The binder covers a shallow, mixed patch on the target: a loop rich in tyrosine, proline and glycine, a neighbouring turn carrying lysines, and a set of acidic side chains on the far side. The target is a STAS-like domain-containing protein from Gammaproteobacteria, and the sequence used may be only one domain of it.

Target sequence: MMQTIYVKDFSQYPGPRYIKDGKASGEEFRDTILIPAIRKDPSLILNLDGTEGYGSSFLEETFGGAIRKGIEAEVILNIVNNLVSEDDPDIIYEIKNYVEKEIGIQMSKGQ

The binder is a 65-residue minibinder made of three helices.

Starting design: EVDYEALFELLQRDASEEGLEVDREDFRRYLRWARERNFTAKELIAHSELFARRLAREARRARRQ

Folding the sequences together gives this model.
């Protein structure tokens, strides 16, 4: 099943990192929306348009956090390569940096 | 209790990371935005960066107009 997930349907102001920090956190989105959706269809499309903006903590916990939670790096990289963000294309670049940084961290731990 | 001066300093710091200087009017906009969303004191701190990034995007868009 192919699907597009819109972050705006989760929150109009996705900013906090952790559930304890407030509503609409990256931890919450990752655990309740993103990871379950990946398990159903690892080729899903994430659409980032239509929010009031993104906190860097939300983005890092969502995407870097998915790798920390055990999602394969190749799956996350593919999702990031197909991100839709016409409102603010710069956040795709930011997310790629978070993912690549986390991949590097995970590889150093494997040594 | 919210320490509004510390919160203003936080918004200024978050905005400077985006290359933007913010003033008291920007801070009043943040507080109004947060009030409309019923943010707790903790949420005010947690959403400062999101709003600073929004202000920076608005400033960039205004220059292109």
């Amino acid at each position: 099943m192919m699907q597009t997930i819109y972050v705006k349907d989760f929150s109009q102001y996705p900013g906090p990192r952790y559930i304890k920090d407030g509503k609409a956190s990256g931890e919450e989105f990752r655990d309740t929306i993103l990871i379950p959706a990946i398990r159903k269809d690892p080729s899903l499309i994430l659409n980032l348009d239509g929010t009031e903006g993104y906190g860097s903590s939300f983005l890092e916990e969502t995407f870097g956090g998915a790798i920390r939670k055990g999602i394969e790096a190749e799956v996350i990289l593919n999702i990031v390569n197909n991100l839709v963000s016409e409102d603010d294309p710069d956040i795709i670049y930011e997310i790629k940096n978070y993912v690549e940084k986390e991949i590097g961290i995970q590889m150093s731990k494997g040594q | 209790e919210v320490d509004y001066e510390a919160l203003f300093e936080l918004l200024q710091r978050d905005a400077s990371e985006e290359g933007l200087e913010v003033d008291r009017e920007d801070f009043r906009r943040y507080l109004r935005w947060a009030r409309e969303r019923n943010f707790t004191a903790k949420e005010l701190i947690a959403h400062s960066e999101l709003f600073a990034r929004r202000l920076a995007r608005e400033a960039r868009r205004a220059r292109r107009q």

Helix 3 of the binder does most of the touching. Its L50 sits over the target's Y13, P14, G53 and Y54, while R53, R54 and R57 pair with the target's E94, E52 and D88. Helix 2 adds W33 and R37, both on Y13 and E52. Structures and outcomes alike are computed here; no measurement has confirmed the direction of any change in binding.

The first design carries R37Y/E43L. On helix 2, R37 packs on the target's Y13 and forms a salt bridge with E52; on helix 3, E43 hydrogen-bonds to the backbone of K23. With R37Y/E43L, this binder is predicted to grip the target worse, so the starting design stays the baseline. Y37 still packs on Y13 and hydrogen-bonds to E52, but L43 only packs on G22. A likely reason is lost polarity and charge: leucine cannot replace the hydrogen bond to K23, and tyrosine cannot replace the salt bridge. The two effects are not separated.

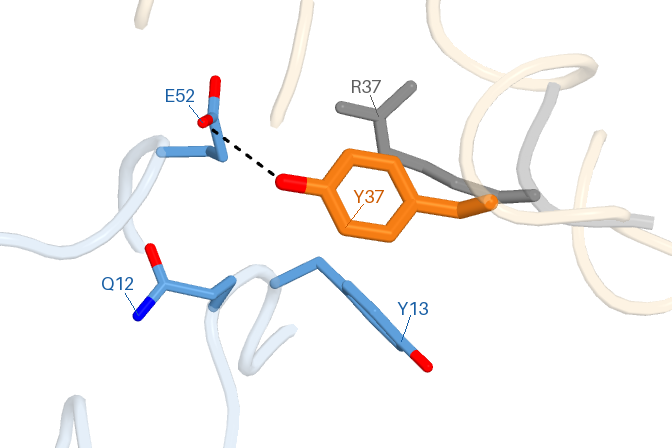
R37Y beside the target's Q12, Y13 and E52, with the old side chain gray, the new one orange and the target's residues blue. Here and below, any dashes link polar atoms that lie close in one sampled model; a bond that most other predictions lack is treated as absent in the text.

E43D stands alone in the next design. It returns to the residue that hydrogen-bonds to the backbone of the target's K23, and shortens it while keeping its negative charge. Following E43D, the target is predicted to be bound better than by the baseline, and E43D is carried forward. D43 keeps the backbone hydrogen bond and adds packing and a salt bridge with K23. The extra charge pairing probably accounts for the gain.

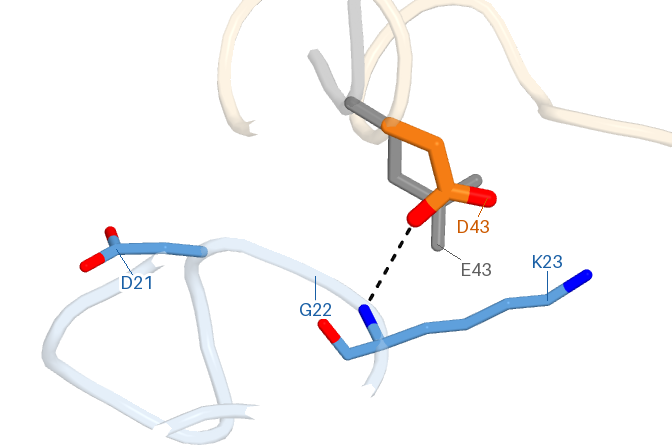
E43D near the target's D21, G22 and K23.

R35E reverses a charge on helix 2, at a position with no steady contact to the target. According to the prediction, R35E makes the binder no better or worse at holding the target, and the baseline stays. E35 makes no steady contact either. Packing of the binder's E49 on G55 drops out, apparently without consequence. The likely reason for the flat result is simply that the side chain lies away from the interface.

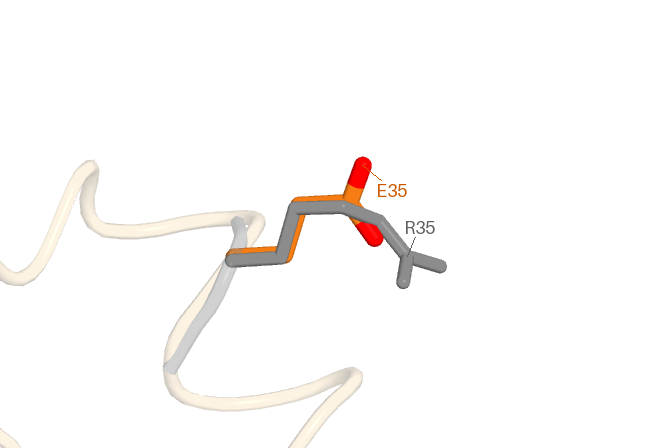
R35E on helix 2, with no target residue close enough to be drawn.

K42V/R57S changes both ends of helix 3's contact surface. K42 hydrogen-bonds to the backbone of the target's K20 and packs on D21; R57 packs on D88 and forms a salt bridge with it. The interface of K42V/R57S is likely worse than the baseline's, which stays in place. V42 is left with a marginal contact to D21, and S57 has no steady contact at all. Both mutations remove a positive charge near a target acid, which probably hurts, though their shares are unknown.

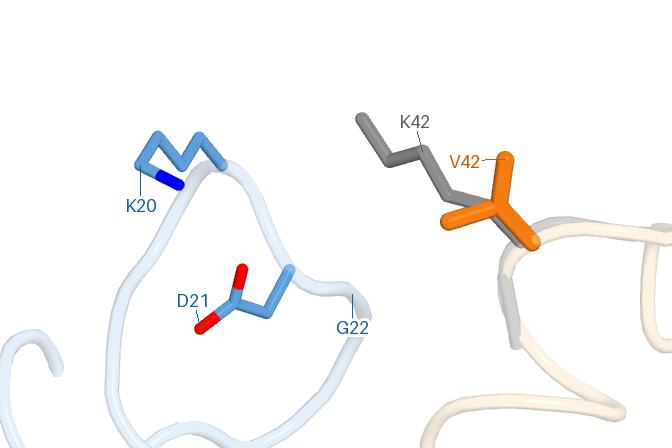
K42V near the target's K20, D21 and G22.

F39L/E49Q/L50I alters three contact residues together. F39, in the loop before helix 3, packs on the target's Y13. E49 packs on G55 and S56 and hydrogen-bonds to S56, both side chain and backbone. L50 packs on Y13, P14, G53 and Y54. According to the structural model, F39L/E49Q/L50I strongly decreases binding to the target, and the baseline stays. The model cannot place the new side chains with confidence, so there are no contacts to explain the drop, and no single mutation can be blamed.

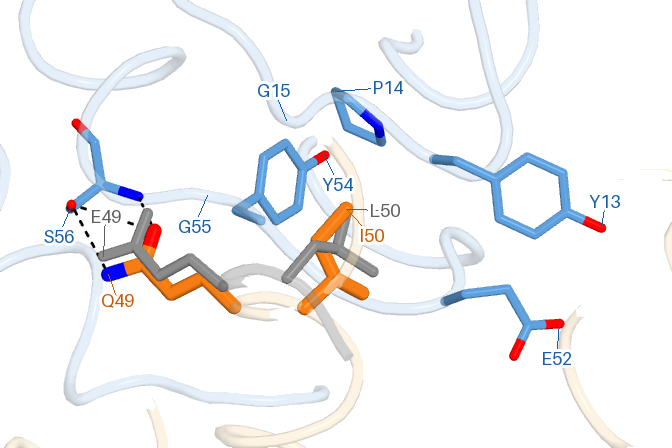
L50I and E49Q around the target's Y13, P14, G15, E52, Y54, G55 and S56.

R37K/R53E makes one conservative swap and one charge reversal. R37 packs on Y13 and pairs with E52. R53, on helix 3, hydrogen-bonds to the backbone of the target's Y54, packs on S56 and forms a salt bridge with E94. With R37K/R53E, this binder is predicted to grip the target far worse; the baseline stays. K37 keeps both of its predecessor's contacts. E53 packs on G55 and S56 and hydrogen-bonds to S56, yet now sits close to E94 with the same charge. That repulsion is the likelier cause, though the pair was not split.

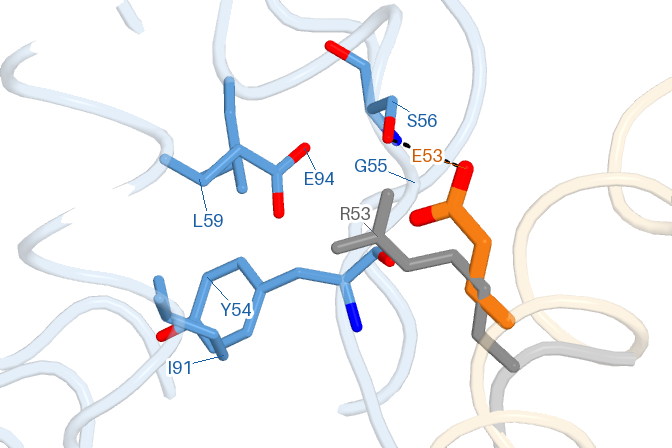
R53E near the target's Y54, G55, S56, L59, I91 and E94.

L50T/R54K works on neighbouring parts of helix 3. L50 packs on Y13, P14, G53 and Y54, and R54 forms a salt bridge with E52. Following L50T/R54K, the target is predicted to be bound worse than by the baseline, which remains. T50 makes only marginal contact with the same area, and K54 hardly reaches E52. Threonine is smaller and more polar than leucine, so lost greasy packing is a plausible reason, alongside the lost salt bridge.

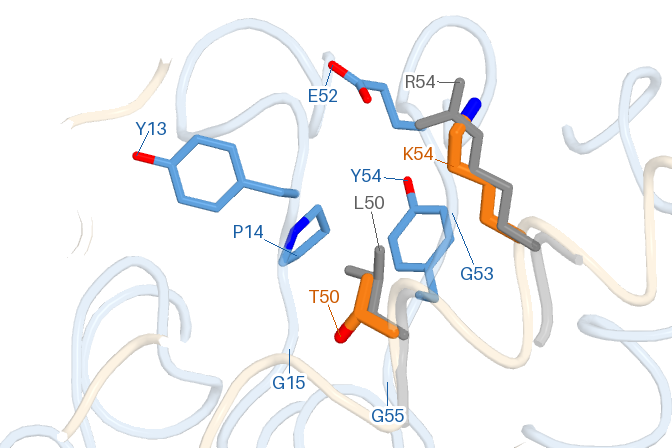
L50T and R54K near the target's Y13, P14, G15, E52, G53, Y54 and G55.

E49D/R54I shortens one acid and removes one positive charge. E49 packs on G55 and S56 and hydrogen-bonds to S56; R54 pairs with E52. According to the prediction, E49D/R54I makes the binder worse at holding the target, and the baseline stays. D49 holds on to G55 and S56 and adds a hydrogen bond to the backbone of S57, while I54 packs on E52 without the salt bridge. Some contacts elsewhere even increase, so the contact list does not clearly explain the loss.

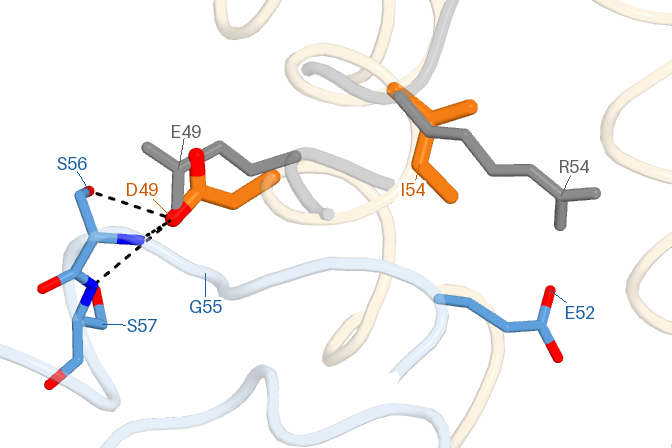
E49D and R54I near the target's E52, G55, S56 and S57.

R37K/A46G/R54I combines three changes. R37 packs on Y13 and pairs with E52, A46 packs on the target's P16 from helix 3, and R54 pairs with E52. The interface of R37K/A46G/R54I is likely better than the baseline's, and all three mutations are carried forward. K37 keeps its packing and salt bridge, and its backbone gains a hydrogen bond to K23. G46 only brushes G15, P16 and D21; I54 packs on E52. E49 gains hydrogen bonds to S57. K37 preserving the positive charge near E52 may help, but nothing isolates which mutation brings the gain.

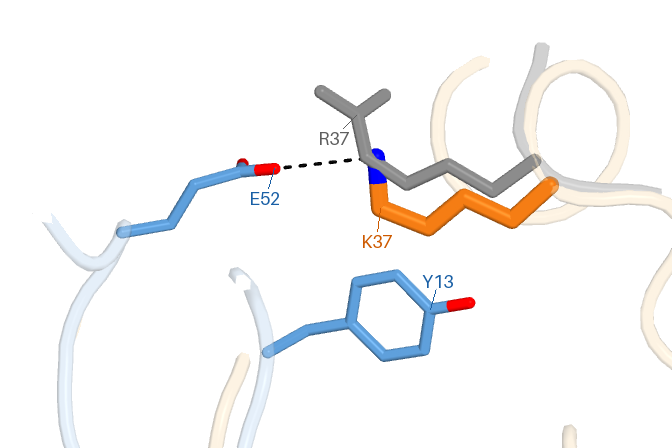
R37K near the target's Y13 and E52.

G46K/R53Y puts a long, charged side chain where glycine now lightly touches G15, P16 and D21, and replaces R53, which hydrogen-bonds to the backbone of Y54, packs on G55 and S56, and pairs with E94. According to the structural model, G46K/R53Y strongly decreases binding to the target; the baseline stays. Neither new side chain is placed reliably, so contacts cannot settle the cause. Tyrosine does lack the charge to pair with E94, and lysine adds bulk at a tight spot; either could matter.

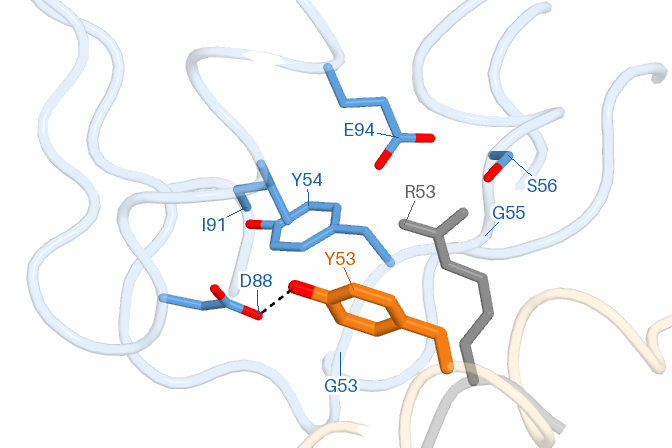
R53Y near the target's G53, Y54, G55, S56, D88, I91 and E94.

E9R reverses a charge on helix 1, where E9 has no steady contact with the target. With E9R, this binder is predicted to grip the target about the same, and the baseline stays. R9 makes no steady contact either, which fits a position outside the interface.

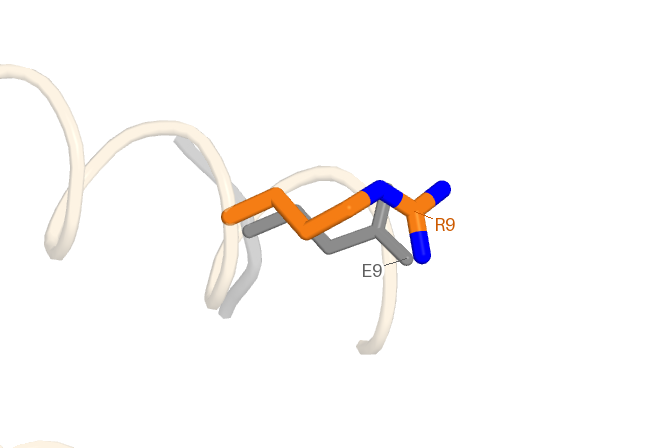
E9R on helix 1, with no target residue close enough to be drawn.

L50Y tests a larger, aromatic side chain alone at the centre of helix 3. L50 now packs on Y13, G15, G53 and Y54. Following L50Y, the target is predicted to be bound far worse than by the baseline, which stays. Y50 actually touches more: it packs on Y13, P14, G15, E52, G53, Y54 and G55, and hydrogen-bonds to the backbone of E52. However, W33 and I54 lose their packing on E52, and E49 loses G55. The added bulk may disturb its neighbours; the new contacts alone would not suggest such a drop.

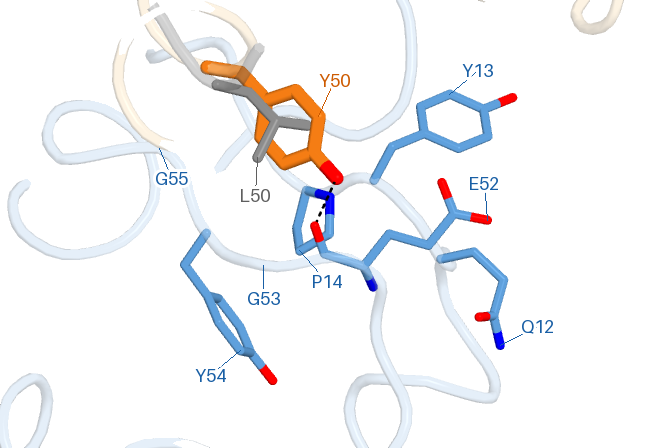
L50Y among the target's Q12, Y13, P14, E52, G53, Y54 and G55.

F39S/R57Q trades an aromatic ring and a positive charge for smaller or neutral groups. F39 packs on Y13 and K23, and R57 forms a salt bridge with D88. According to the prediction, F39S/R57Q makes the binder far worse at holding the target, and the baseline stays. The new side chains have no dependable placement. Losing the ring and the charge would both be expected to hurt, but their shares cannot be told apart.

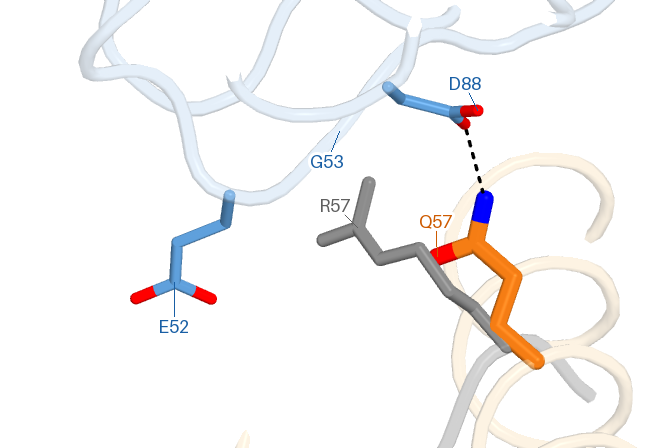
R57Q near the target's E52, G53 and D88.

K37W/K42E removes two lysines. K37 packs on Y13, pairs with E52 and hydrogen-bonds to K23 through its backbone; K42 packs on K20, D21 and G22. The interface of K37W/K42E is likely worse than the baseline's, and the baseline stays. W37 packs on Q12 and Y13 and keeps the backbone hydrogen bond, but has no salt bridge with E52. E42 barely meets K20 and D21. Lost positive charge beside E52 and D21 is a reasonable explanation for the pair.

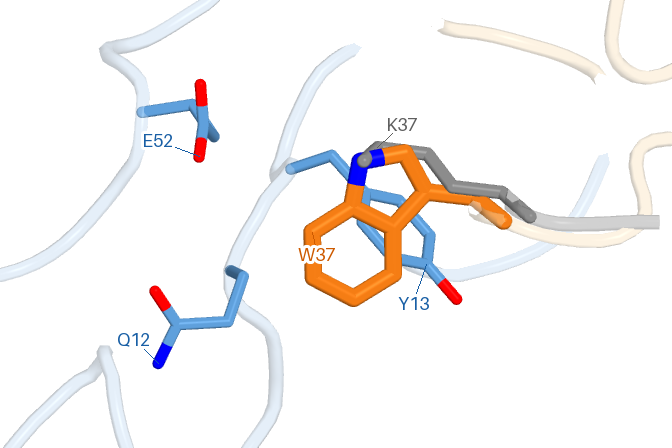
K37W near the target's Q12, Y13 and E52.

H47T/R57Q changes two helix 3 residues. H47 hydrogen-bonds to the backbone of Y13 and K23 and packs on P16 and K23; R57 pairs with D88. According to the structural model, H47T/R57Q sharply decreases binding to the target; the baseline stays. T47 is left with a slight touch on P16, and Q57 hydrogen-bonds to D88 without a salt bridge. W33 and K37 also lose contacts with E52. Threonine's smaller size probably costs contact, but the share of each mutation is open.

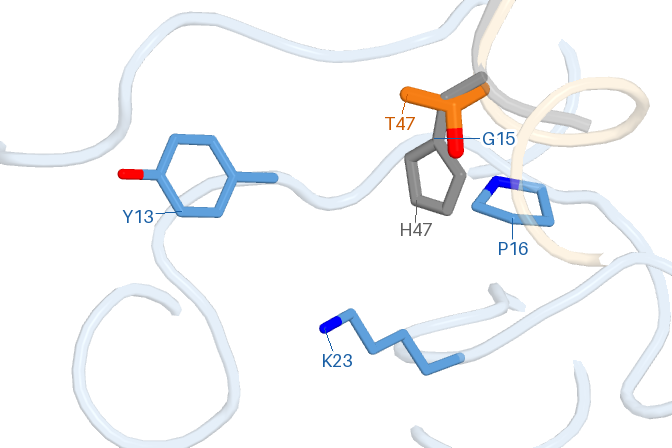
H47T near the target's Y13, G15, P16 and K23.

H47W/I54K/R57K enlarges one side chain and places lysine at two others. H47 holds the backbone of Y13 and K23 and packs on P16 and K23, I54 packs on E52, and R57 pairs with D88. With H47W/I54K/R57K, this binder is predicted to grip the target far worse, and the baseline stays. W47 packs on Y13, P16, G22 and K23 but hydrogen-bonds only to the backbone of Y13. K54 gains a salt bridge with E52, while K57 hardly touches D87 or D88. Tryptophan's bulk may be part of the problem, since F39 loses K23 and W33 loses E52, but the mutations are not separated.

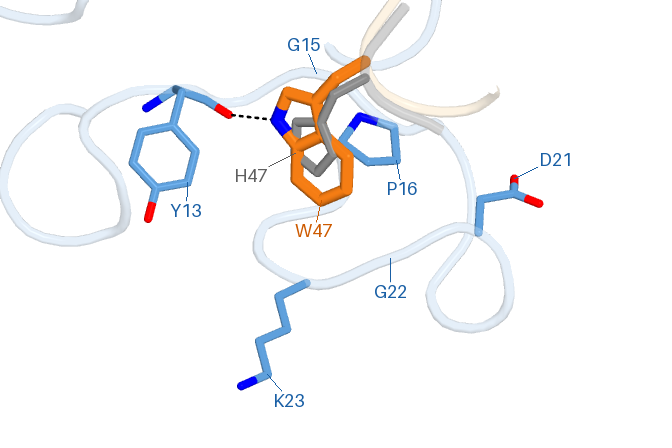
H47W near the target's Y13, G15, P16, D21, G22 and K23.

D14H/A41P changes two residues without steady target contacts, D14 on helix 1 and A41 near the start of helix 3. Following D14H/A41P, the target is predicted to be bound better than by the baseline, and both mutations are carried forward. Neither H14 nor P41 touches the target steadily. The binder's R61 gains a hydrogen bond to the backbone of D87, but K37W/K42E gains that too and is predicted to do worse. The contacts therefore do not explain this gain.

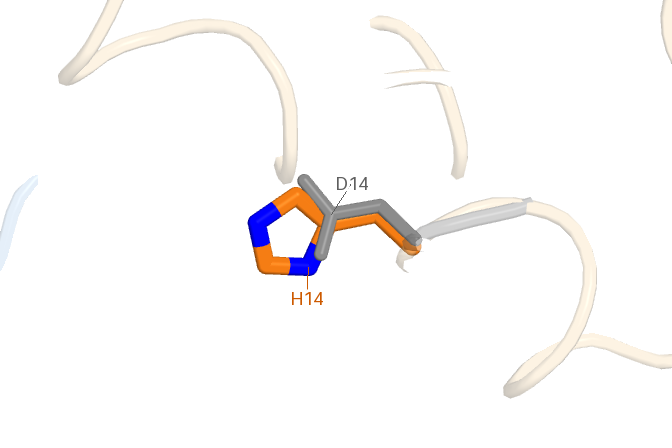
D14H on helix 1, with no target residue close enough to be drawn.

This last design is the overall best, predicted to be far better than the start, with a confidently modelled interface. It carries D14H, R37K, A41P, E43D, A46G and R54I.

Final design: EVDYEALFELLQRHASEEGLEVDREDFRRYLRWAREKNFTPKDLIGHSELFARILAREARRARRQ

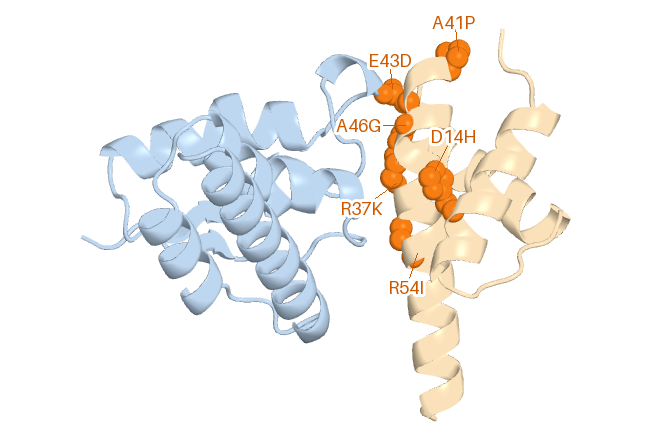
The whole final complex, target pale blue and binder pale orange, with the side chains that differ from the start as orange spheres.

What the predictions favor is a binder that matches this patch charge for charge around a greasy centre. The clearest evidence is at 43, where aspartate beats glutamate on its own by pairing with the target's K23, and at 50, where tyrosine alone is far worse than leucine; isoleucine and threonine there also appear only in losing combinations. Keep leucine over Y13, G53 and Y54.

Facing the target's acids, positive charge is favored at 37 near E52, at 42 near D21, at 53 near E94 and at 57 near D88. Lysine serves at 37, but arginine is the safer choice at 57, where serine, glutamine and lysine all sit in losing designs. These changes came with others, so the lessons are probable, not proven. Position 54 is less strict: isoleucine appears in both a losing and an improved design, so its own effect is unclear.

Phenylalanine at 39, histidine at 47 and glutamate at 49 are best kept, since every replacement tried sits in a losing combination. W33 packs on Y13 and E52 throughout much of the series but is never varied. At 46, glycine belongs to an improved design, and lysine to a far worse one, so a small residue looks prudent.

Avoid acids beside E94, bulk at the centre of helix 3, and judging a mutation by its number of contacts. Positions 9 and 35 tolerate charge reversal, while the gain from 14 and 41 together shows that residues away from the interface can still matter to the prediction.